# A nanobody against a fungal cupin, one swap at a time

Let's begin with an arginine. It sits on a loop of our target, and the nanobody we start from meets it with four side chains at once: two aromatic rings, an aspartate and a serine. The target is a cupin type-2 domain-containing protein from Endocarpon pusillum, and our sequence may be just one domain of it.

Here is the target: MALPPAVHRIVTGHNSEGKAIIESDTKLTPLNPYTNAPLTSDSSDPFAFAVVHRTSGFPASNTEPPIEYHGKKMSLEDKVGTTCRIVDFPPIKLGEGGKLPEGFMHRTQSLDFGVVLKGRIMLELDDGVETEVEEGAVVVQRGTIHAWKNVSNEICRMLFVLVPAEKVKNESTGEYLEITPTPQLLDDETK

And here is the starting nanobody: EVQLVESGGGLVQTGGSLRLSCTASGSISRFYIMGWYRQVPGTQYELVAGIFRDGSTNYEDSVKGRFTISRDNAKNTLYLQMNSLKPEDTGMYYCAGFGSRKRGSSWGQGTQVTVSS

Computed backbone of the complex, before any changes:
């Protein structure tokens, strides 16, 4: 399979006199968050991502110089505000009967804006509800449990912006819907 | 809900051809993608050839130029024409469809393709 190009990222900011400037202009190679290695053409990795930008609070502060998170261990002690990621999804390898690998469905405590930049992908929700998401489509994920399934033979690249959100309350039970931990990403030693 | 039944597998010599068919119990036009999957080492399935609702096709690199996927929505049938077969094409081939509605995915029971050297 063909690998997508590195992500071109331009970050603006202010000089000591308050004038708008280019803070950085660089290229990011998406990395497997568990191994910190890029995808290969024969990759069995589930995905790779580039951390485009991340704030440490909400509302965001644009006064302090930006902190580079790409390629670094993320800690549970970080104050995560808004996160912008680009994710490369290789073709998914399904189990018997088309079943997803265990732990593939997940929920985050955020409002997510997702856009397909290249390729196409399937979004799965509860009870087998699925929908196609073609190149240029926008998904607004309102704290829903979901999986991204690339059932094609090509890498799908998506942009995501995750905004902090309140937990979702189940009206019938009065309980908050559970947030899915990702043990490998939430390990104190690696995050 | 939609049942898929494969046929056309068998034993063939290197360089030979086979044509796989997959007949559905209902409309196949509902699927976002239909395709042929084969089991790779370690129990996982990978898409060999797929056809999207819009008619566009995808192929695994190792079969491109040798395999042709097609479908006939009026007959609810998916086809895979397999030419210039190689021993590495040996495997169990499954017809599958993935859709955009509740419980929209379906798998067949598989058909064996064996390519002798």
């Amino acid at each position: 399979m063909a690998l997508p190009p590195a992500v071109h990222r331009i970050v603006t900011g202010h000089n000591s006199e308050g004038k708008a400037i280019i803070e950085s202009d660089t290229k990011l190679t998406p990395l497997n968050p568990y191994t910190n290695a890029p995808l290969t053409s024969d990759s069995s990795d589930p995905f790779a991502f580039a951390v485009v930008h991340r704030t440490s609070g909400f509302p965001a502060s644009n006064t302090e110089p930006p902190i580079e998170y790409h390629g670094k261990k993320m800690s549970l002690e970080d104050k995560v505000g808004t996160t912008c990621r680009i994710v490369d999804f290789p073709p998914i390898k399904l189990g018997e009967g088309g079943k997803l690998p265990e732990g593939f469905m997940h929920r985050t405590q955020s409002l997510d804006f997702g856009v397909v930049l290249k390729g196409r992908i399937m979004l799965e929700l509860d009870d087998g509800v699925e929908t196609e998401v073609e190149e240029g489509a926008v998904v607004v994920q309102r704290g829903t449990i979901h999986a991204w399934k690339n059932v094609s033979n090509e890498i799908c690249r998506m942009l995501f912006v995750l905004v902090p959100a309140e937990k979702v309350k189940n009206e019938s039970t009065g309980e908050y819907l559970e947030i899915t931990p990702t043990p490998q990403l939430l390990d104190d030693e690696t995050k | 809900e939609v049942q898929l039944v494969e046929s056309g597998g068998g034993l063939v010599q290197t360089g030979g051809s086979l044509r796989l068919s997959c007949t559905a119990s209902g409309s196949i036009s509902r699927f976002y993608i239909m395709g042929w999957y084969r089991q790779v080492p370690g129990t996982q399935y990978e898409l060999v050839a797929g056809i999207f609702r819009d008619g566009s096709t995808n192929y695994e690199d190792s079969v491109k130029g040798r395999f042709t996927i097609s479908r006939d929505n009026a007959k609810n049938t998916l086809y895979l024409q397999m030419n210039s077969l190689k021993p590495e094409d040996t495997g169990m081939y499954y017809c599958a469809g993935f859709g955009s509605r509740k419980r929209g995915s379906s798998w067949g029971q598989g058909t064996q393709v064996t390519v002798s050297s």

Every structure you meet is computed, and every verdict on binding is a prediction drawn from the modeled interface rather than a measurement. Numbering runs sequentially along each chain, with no antibody scheme.

Our arginine is the target's Arg120. Following it comes a strand bearing Ile121 and Met122, and then a stretch rich in acidic residues, from Asp127 to Glu134. The site also takes in two more loops, one around Leu94 and one from Val151 to Glu154, and the nanobody reaches them partly through its framework.

Each variant carries one swap in the nanobody. We compare it with the parent sequence, meaning the best design up to that point.

## Around Arg120 and the acidic stretch

We start in CDR2 with Phe52 to Glu. The phenylalanine lies against the target's Arg120 and Ser152. This swap is predicted to diminish binding, so we keep the parent sequence. The variant has no reliable pose to inspect. A glutamate beside an arginine sounds attractive, but the nanobody's Asp54 already supplies a salt bridge there, and the broad face of a ring is probably more useful than a second charge.

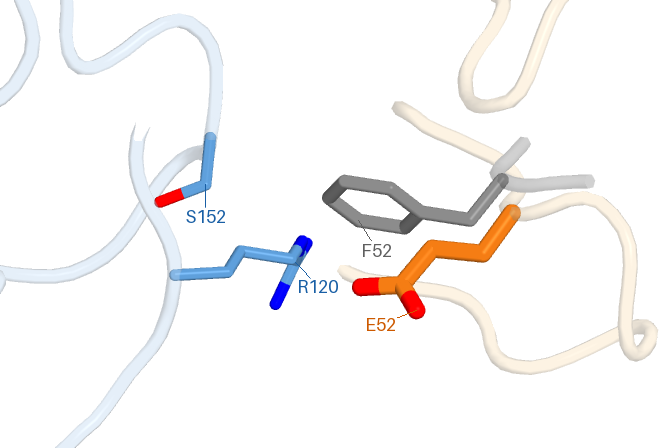
Phe52 to Glu beside the target's Arg120 and Ser152, with the old side chain gray, the new one orange and target residues blue, as in all the close-ups. Throughout, dashed lines are the polar contacts of just the one model drawn; only those that persist from model to model count as bonds in the text.

Over in CDR1, take Tyr32 to Leu. The tyrosine rests on the target's Arg120, Met122 and Glu132. Here too the change is predicted to diminish binding, and we set it aside. The model cannot place this variant with confidence. Leucine is hydrophobic, but it may lack the reach and flatness to cover those long side chains.

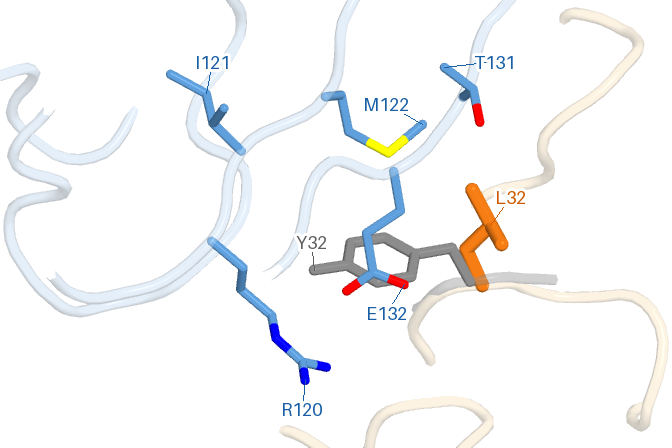
Tyr32 to Leu, with the target's Arg120, Ile121, Met122, Thr131 and Glu132.

Now CDR3, and Arg101 to Tyr. The arginine only grazes the target's Gly128 and Glu130. Tyrosine is predicted to diminish binding, leaving the parent sequence unchanged. No trustworthy complex emerges, and such faint original contacts explain little. Perhaps a bulky, rigid ring is hard to accommodate beside this strand.

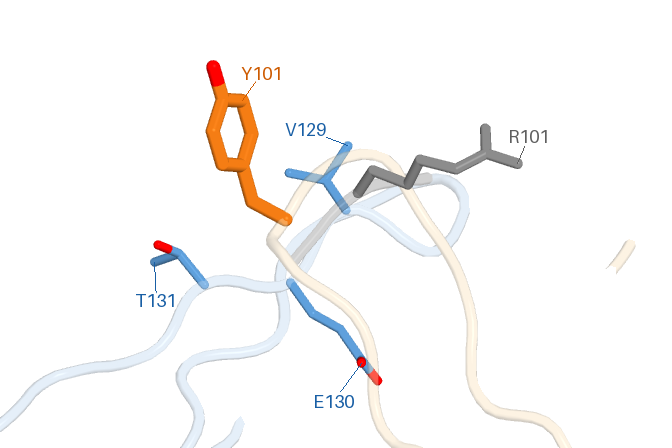
Arg101 to Tyr near the target's Val129, Glu130 and Thr131.

Back in CDR1, consider Tyr32 to Trp, again replacing the ring that covers the target's Arg120, Met122 and Glu132. This swap is predicted to boost binding greatly, and Trp32 goes into the parent sequence. The indole keeps all three partners, extends to Ile121 and Glu134, and forms a hydrogen bond with Glu134. A wider aromatic surface carrying its own hydrogen-bond donor seems well suited to a patch that mixes hydrophobic and acidic groups.

The rest of the interface adjusts too. The nanobody's Asn58 now bonds to the backbone of the target's Asn153, its Gly99 backbone bonds to Glu130, and its Trp107 settles against Leu94, while its Lys102 stops packing against Asp127.

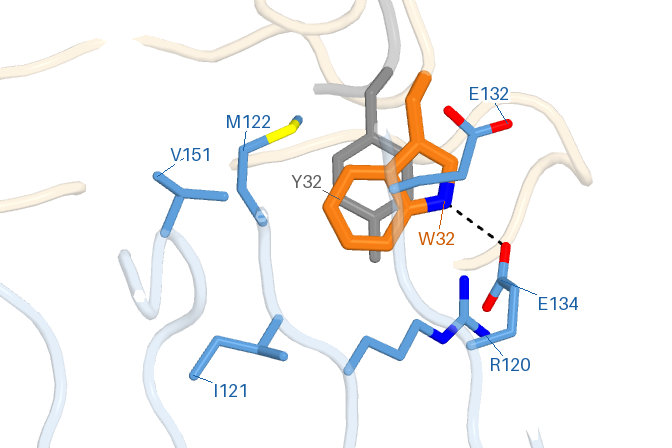
Tyr32 to Trp among the target's Arg120, Ile121, Met122, Glu132, Glu134 and Val151.

What about Gly99 to Asn? This CDR3 glycine makes that backbone hydrogen bond to the target's Glu130. The swap is predicted to diminish binding sharply, so glycine stays. With no dependable pose, we can only infer that the loop needs either the room or the unusual backbone angles that glycine allows.

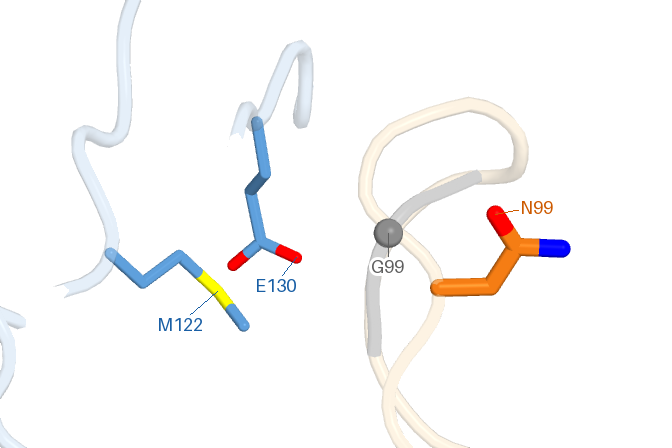
Gly99 to Asn, shown with the target's Met122 and Glu130.

## Where CDR2 meets the Arg120 and Asn153 loops

Next comes Tyr59 to His. In the current parent sequence, this tyrosine just brushes the target's Asn153. Histidine is predicted to diminish binding by a wide margin and is dropped. The variant finds no convincing placement, which so light a contact does not explain. The larger ring may be supporting the nanobody's own structure.

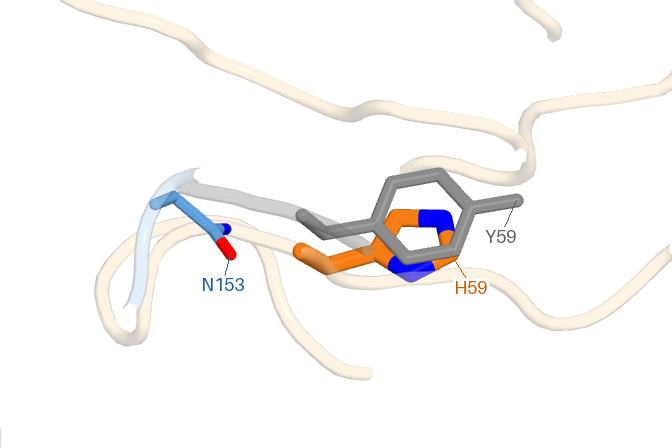
Tyr59 to His next to the target's Asn153.

We return to position 52 with Phe52 to Val, where the ring is packed against the target's Arg120. The change is predicted to diminish binding heavily, and we retain phenylalanine. As with glutamate, the pose is too uncertain to read. Neither a charged side chain nor a small hydrophobic one stands in for the ring, which suggests that the arginine is best met here by an aromatic face.

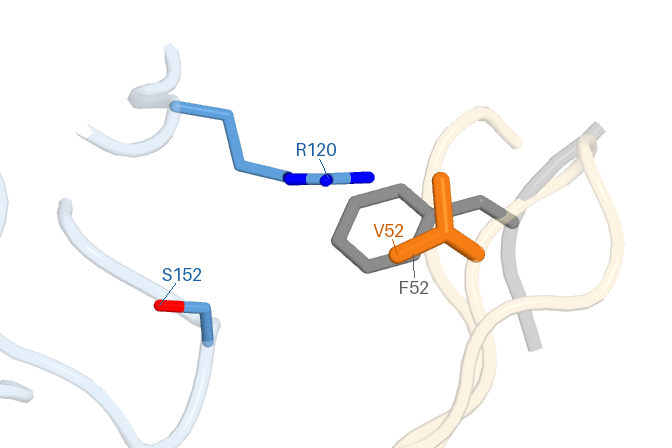
Phe52 to Val, with the target's Arg120 and Ser152.

A few residues along is Ser56 to Tyr. The serine hydrogen-bonds to the target's Arg120. This variant is predicted to diminish binding, so we stay with serine. Tyrosine does pack against Arg120, and it picks up a hydrogen bond to the target's Glu154. But the serine's bond is gone, the nanobody's Trp32 loses all contact with Glu134, and its Gly99 lets go of Glu130. The bigger side chain appears to gain local contacts by shifting the fit elsewhere.

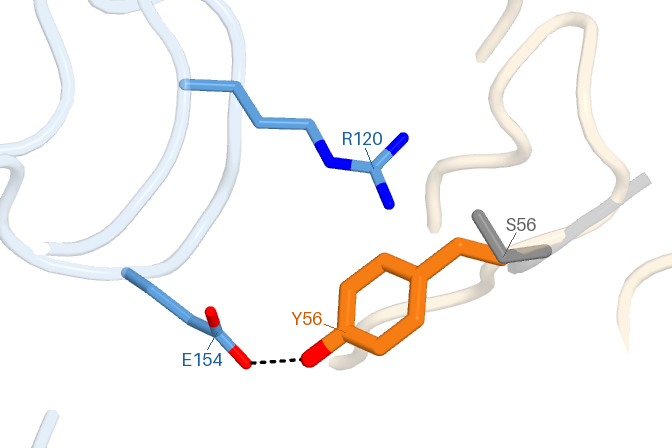
Ser56 to Tyr, with the target's Arg120 and Glu154.

Then there is Asn58 to Ile. The asparagine leans on the target's Asn153 and hydrogen-bonds to its backbone. Isoleucine is predicted to diminish binding, and the parent sequence stands. The new side chain lies against Ser152 and Asn153 but cannot make the hydrogen bond, and the nanobody's Leu47 loses touch with Ser152. This polar loop likely favors a partner that can satisfy its backbone.

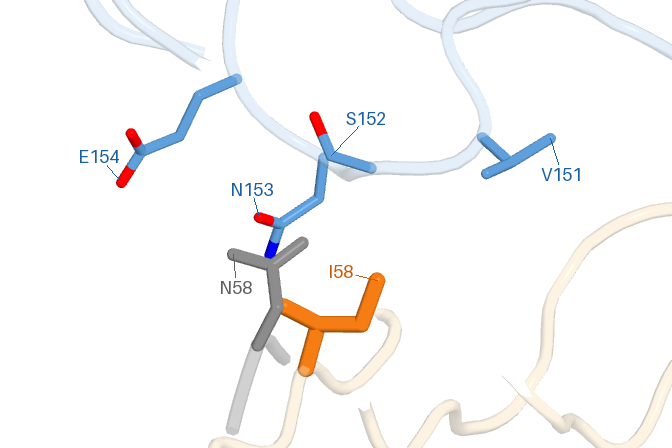
Asn58 to Ile alongside the target's Val151, Ser152, Asn153 and Glu154.

## CDR3 at Glu130

Now try Arg101 to Gly. At this stage the arginine has only a glancing contact with the target's Glu130. Removing the side chain is predicted to boost binding substantially, so the parent sequence now carries both Trp32 and Gly101.

Gly101 forms a hydrogen bond with Glu130, backbone to backbone. The nanobody's Ser105 also bonds to Glu130, while the earlier bond from Gly99 disappears. You might expect an arginine to be valuable near a glutamate, but this one was not forming a salt bridge with it. Glycine plausibly lets the main chain approach the strand in a way that neither arginine nor tyrosine permits.

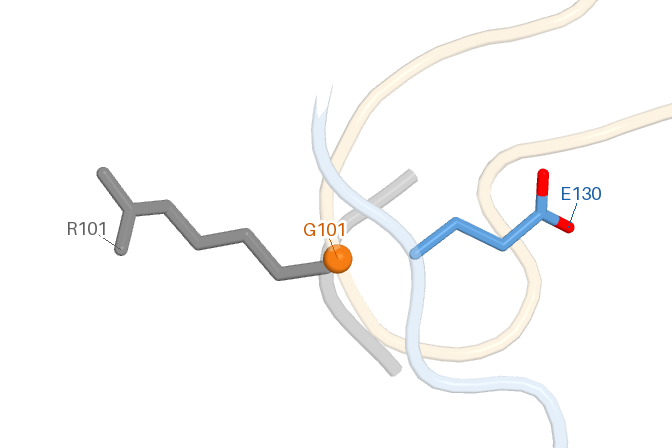
Arg101 to Gly at the target's Glu130.

## Position 59 and Asn153

Consider Tyr59 to Phe. In this parent sequence, the tyrosine's backbone hydrogen-bonds to the target's Asn153. The swap is predicted to leave binding essentially unchanged, and we keep tyrosine. Phenylalanine makes the same backbone bond, so the hydroxyl appears dispensable.

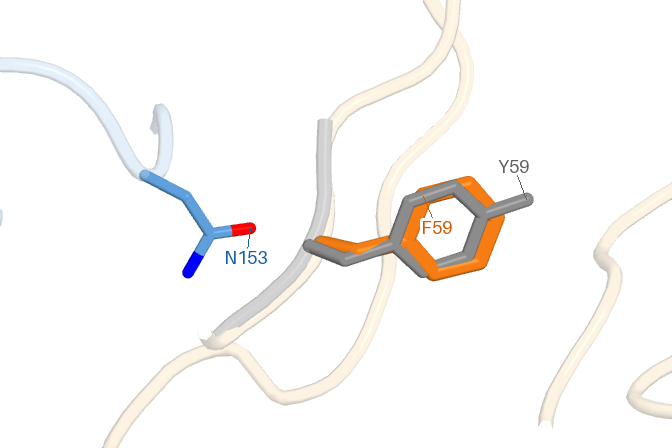
Tyr59 to Phe beside the target's Asn153.

At the same position we have Tyr59 to Val, starting from the same backbone bond to the target's Asn153. Valine is predicted to diminish binding markedly and is not carried forward. The backbone bond survives, but contacts change some distance away. The nanobody's Trp32 gives up Glu134 and picks up Val151, its Tyr37 trades packing on Leu94 for a bond to the Val151 backbone, and its Phe98 gains Met122.

Put histidine, phenylalanine and valine together, and a reasonable reading is that a six-membered aromatic ring here helps hold the nanobody's binding face in shape.

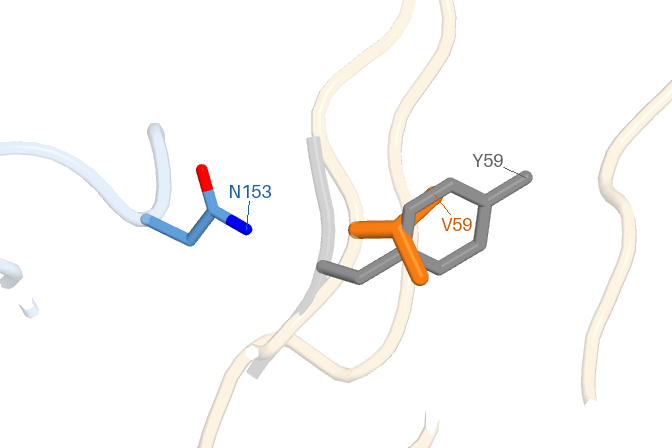
Tyr59 to Val beside the target's Asn153.

## The patches around Met122 and Leu94

Now we reverse an earlier swap, Trp32 to Tyr, with Gly101 in place. The tryptophan spans the target's Arg120, Ile121, Met122, Glu132 and Glu134, with a hydrogen bond to Glu134. The reversal is predicted to diminish binding considerably, so Trp32 remains.

Tyrosine still covers Arg120, Met122 and Glu132 and bonds to the backbone of Ile121, but it falls short of Glu134. Although the nanobody's Ser100 gains a bond to Thr131, its Tyr37 and Trp107 both come off Leu94, and its Tyr45 loses a bond to Glu96. Tryptophan is thus favored in both backgrounds, perhaps because it helps seat the whole nanobody.

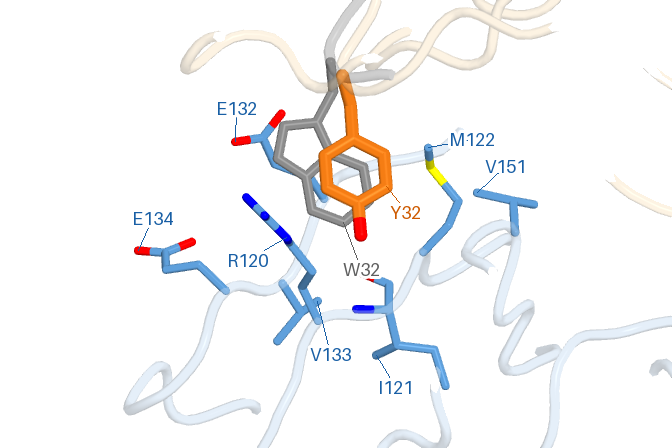
Trp32 to Tyr among the target's Arg120, Ile121, Met122, Glu132, Val133, Glu134 and Val151.

In CDR3, take Phe98 to Leu. This ring touches both Leu94 and Val151 of the target. The swap is predicted to diminish binding steeply, and phenylalanine keeps its place. We get no credible pose. The likely trouble is size and shape, since leucine may be too small to bridge two hydrophobic residues on separate loops.

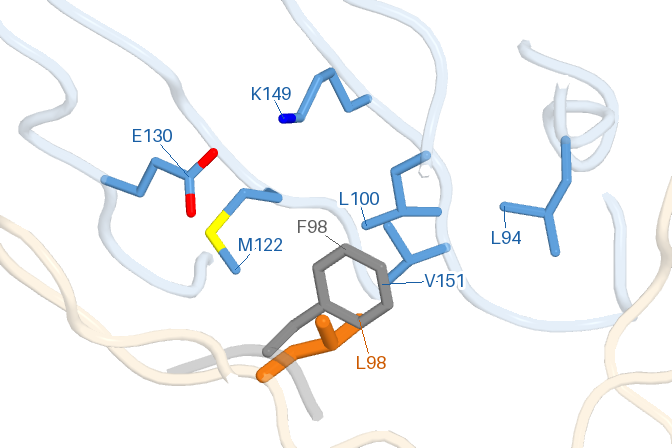
Phe98 to Leu, with the target's Leu94, Leu100, Met122, Glu130, Lys149 and Val151.

## CDR3 along Asp127 to Glu132

Here is Lys102 to Arg. The lysine skims the target's Asp127, Gly128 and Val129. Predicted binding stays about level, and lysine stays with it. Arginine skims the same three residues without forming a salt bridge, which suggests a peripheral position where either positive side chain will do.

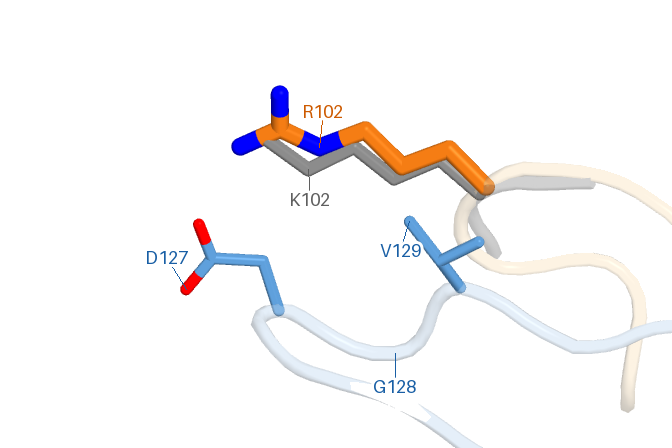
Lys102 to Arg near the target's Asp127, Gly128 and Val129.

One residue back is Gly101 to Pro. The glycine pairs its backbone with that of the target's Glu130. Proline is predicted to diminish binding severely, so we hold on to glycine. The variant cannot be positioned with any certainty. Proline has no backbone NH and locks the main chain, and either property could spoil a close approach to the strand. That fits glycine's advantage over arginine and tyrosine.

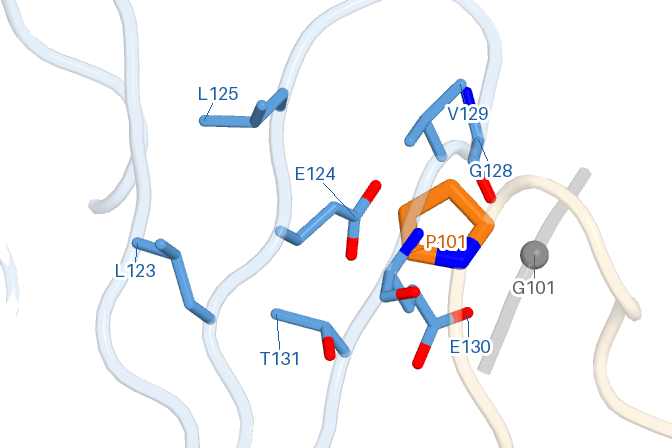
Gly101 to Pro, with the variant laid onto the parent sequence's pose beside the target's Leu123, Glu124, Leu125, Gly128, Val129, Glu130 and Thr131.

Its neighbor gives us Ser100 to Ile. The serine sits against the target's Thr131. This swap is predicted to diminish binding a great deal, and we leave it behind. Again the modeled complex is unreliable. A bulky, branched side chain may simply crowd a loop that runs so close to the target.

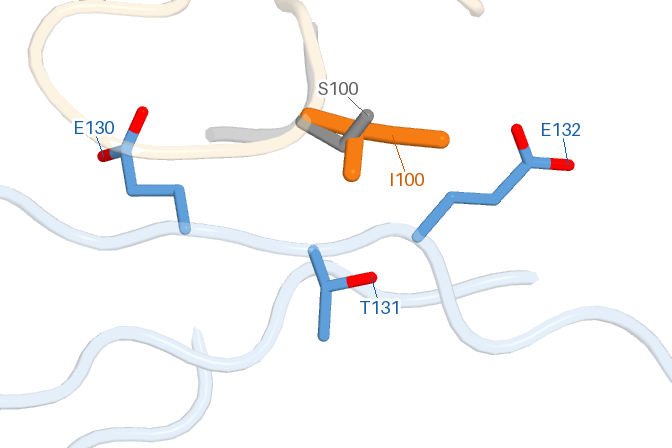
Ser100 to Ile facing the target's Glu130, Thr131 and Glu132.

## Against the Val151 loop

At the base of CDR2, we look at Gly50 to Gln. The glycine makes only marginal contact with the target's Asn153. Glutamine is predicted to diminish binding strongly, so the parent sequence is unchanged.

Locally, the variant looks appealing. Gln50 bonds to the backbones of the target's Val151 and Asn153 and packs against Ser152. The nanobody's Asn58 gains a bond to Asn153, its Trp32 reaches Val151, and its Phe98 reaches Met122. Yet Trp32 loses Glu134, and the nanobody's Gln44 comes away from Lys93. Filling this space probably nudges the nanobody out of its preferred position.

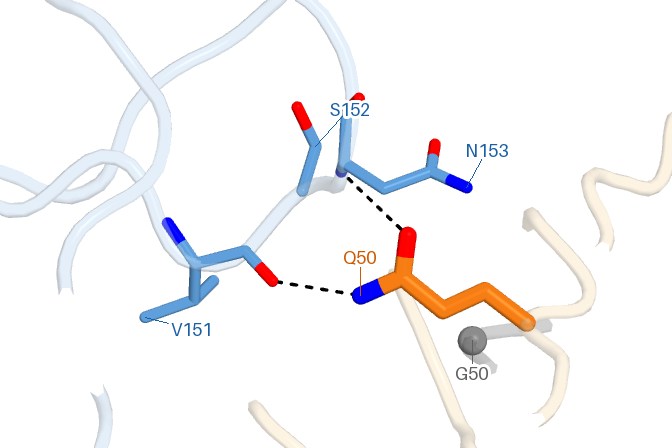
Gly50 to Gln against the target's Val151, Ser152 and Asn153.

## What this target wants

The best design carries two swaps, Tyr32 to Trp and Arg101 to Gly. Together they are predicted to boost binding far beyond the start, and the modeled interface is a confident one.

Here is its sequence: EVQLVESGGGLVQTGGSLRLSCTASGSISRFWIMGWYRQVPGTQYELVAGIFRDGSTNYEDSVKGRFTISRDNAKNTLYLQMNSLKPEDTGMYYCAGFGSGKRGSSWGQGTQVTVSS

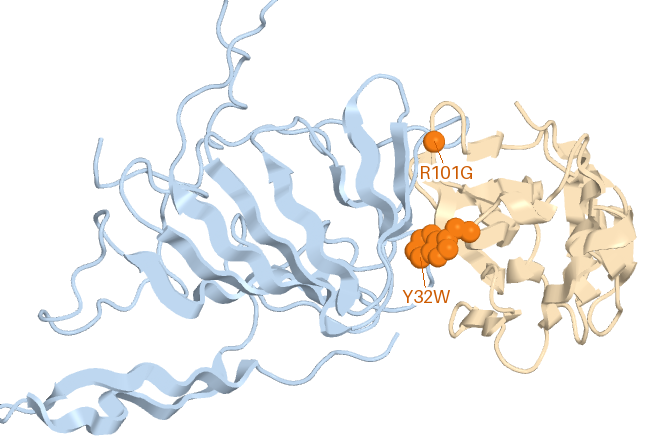
The whole final complex, with the target pale blue, the nanobody pale orange and the side chains that differ from the start as orange spheres.

So what do the predictions favor? First, they favor large aromatic side chains at the main packing sites: tryptophan at 32, stretching from the target's Arg120 to Glu134, phenylalanine at 52 against Arg120, and phenylalanine at 98 between Leu94 and Val151. Position 59 takes tyrosine or phenylalanine, apparently for structural support.

Second, they favor a slim CDR3 along the target's Glu130 and Thr131, with glycine at 99, serine at 100 and glycine at 101. Position 102 accepts lysine or arginine. In CDR2, they favor glycine at 50, a small hydrogen-bonding serine at 56, and asparagine at 58 to meet the backbone of the target's Asn153.

Around these sit contacts we have not varied. The nanobody's Arg53, Asp54 and Glu46 form salt bridges with the target's Glu132, Arg120 and Lys93, respectively, and its framework residues Tyr37, Tyr45 and Trp107 hold the Leu94 loop.

The predictions argue against shrinking the key rings, stiffening or crowding CDR3, and adding bulk just to collect nearby contacts. Every variant that keeps a readable pose but loses the bond from Trp32 to the target's Glu134 is predicted to diminish binding, so judge each new contact by what it displaces across the whole interface.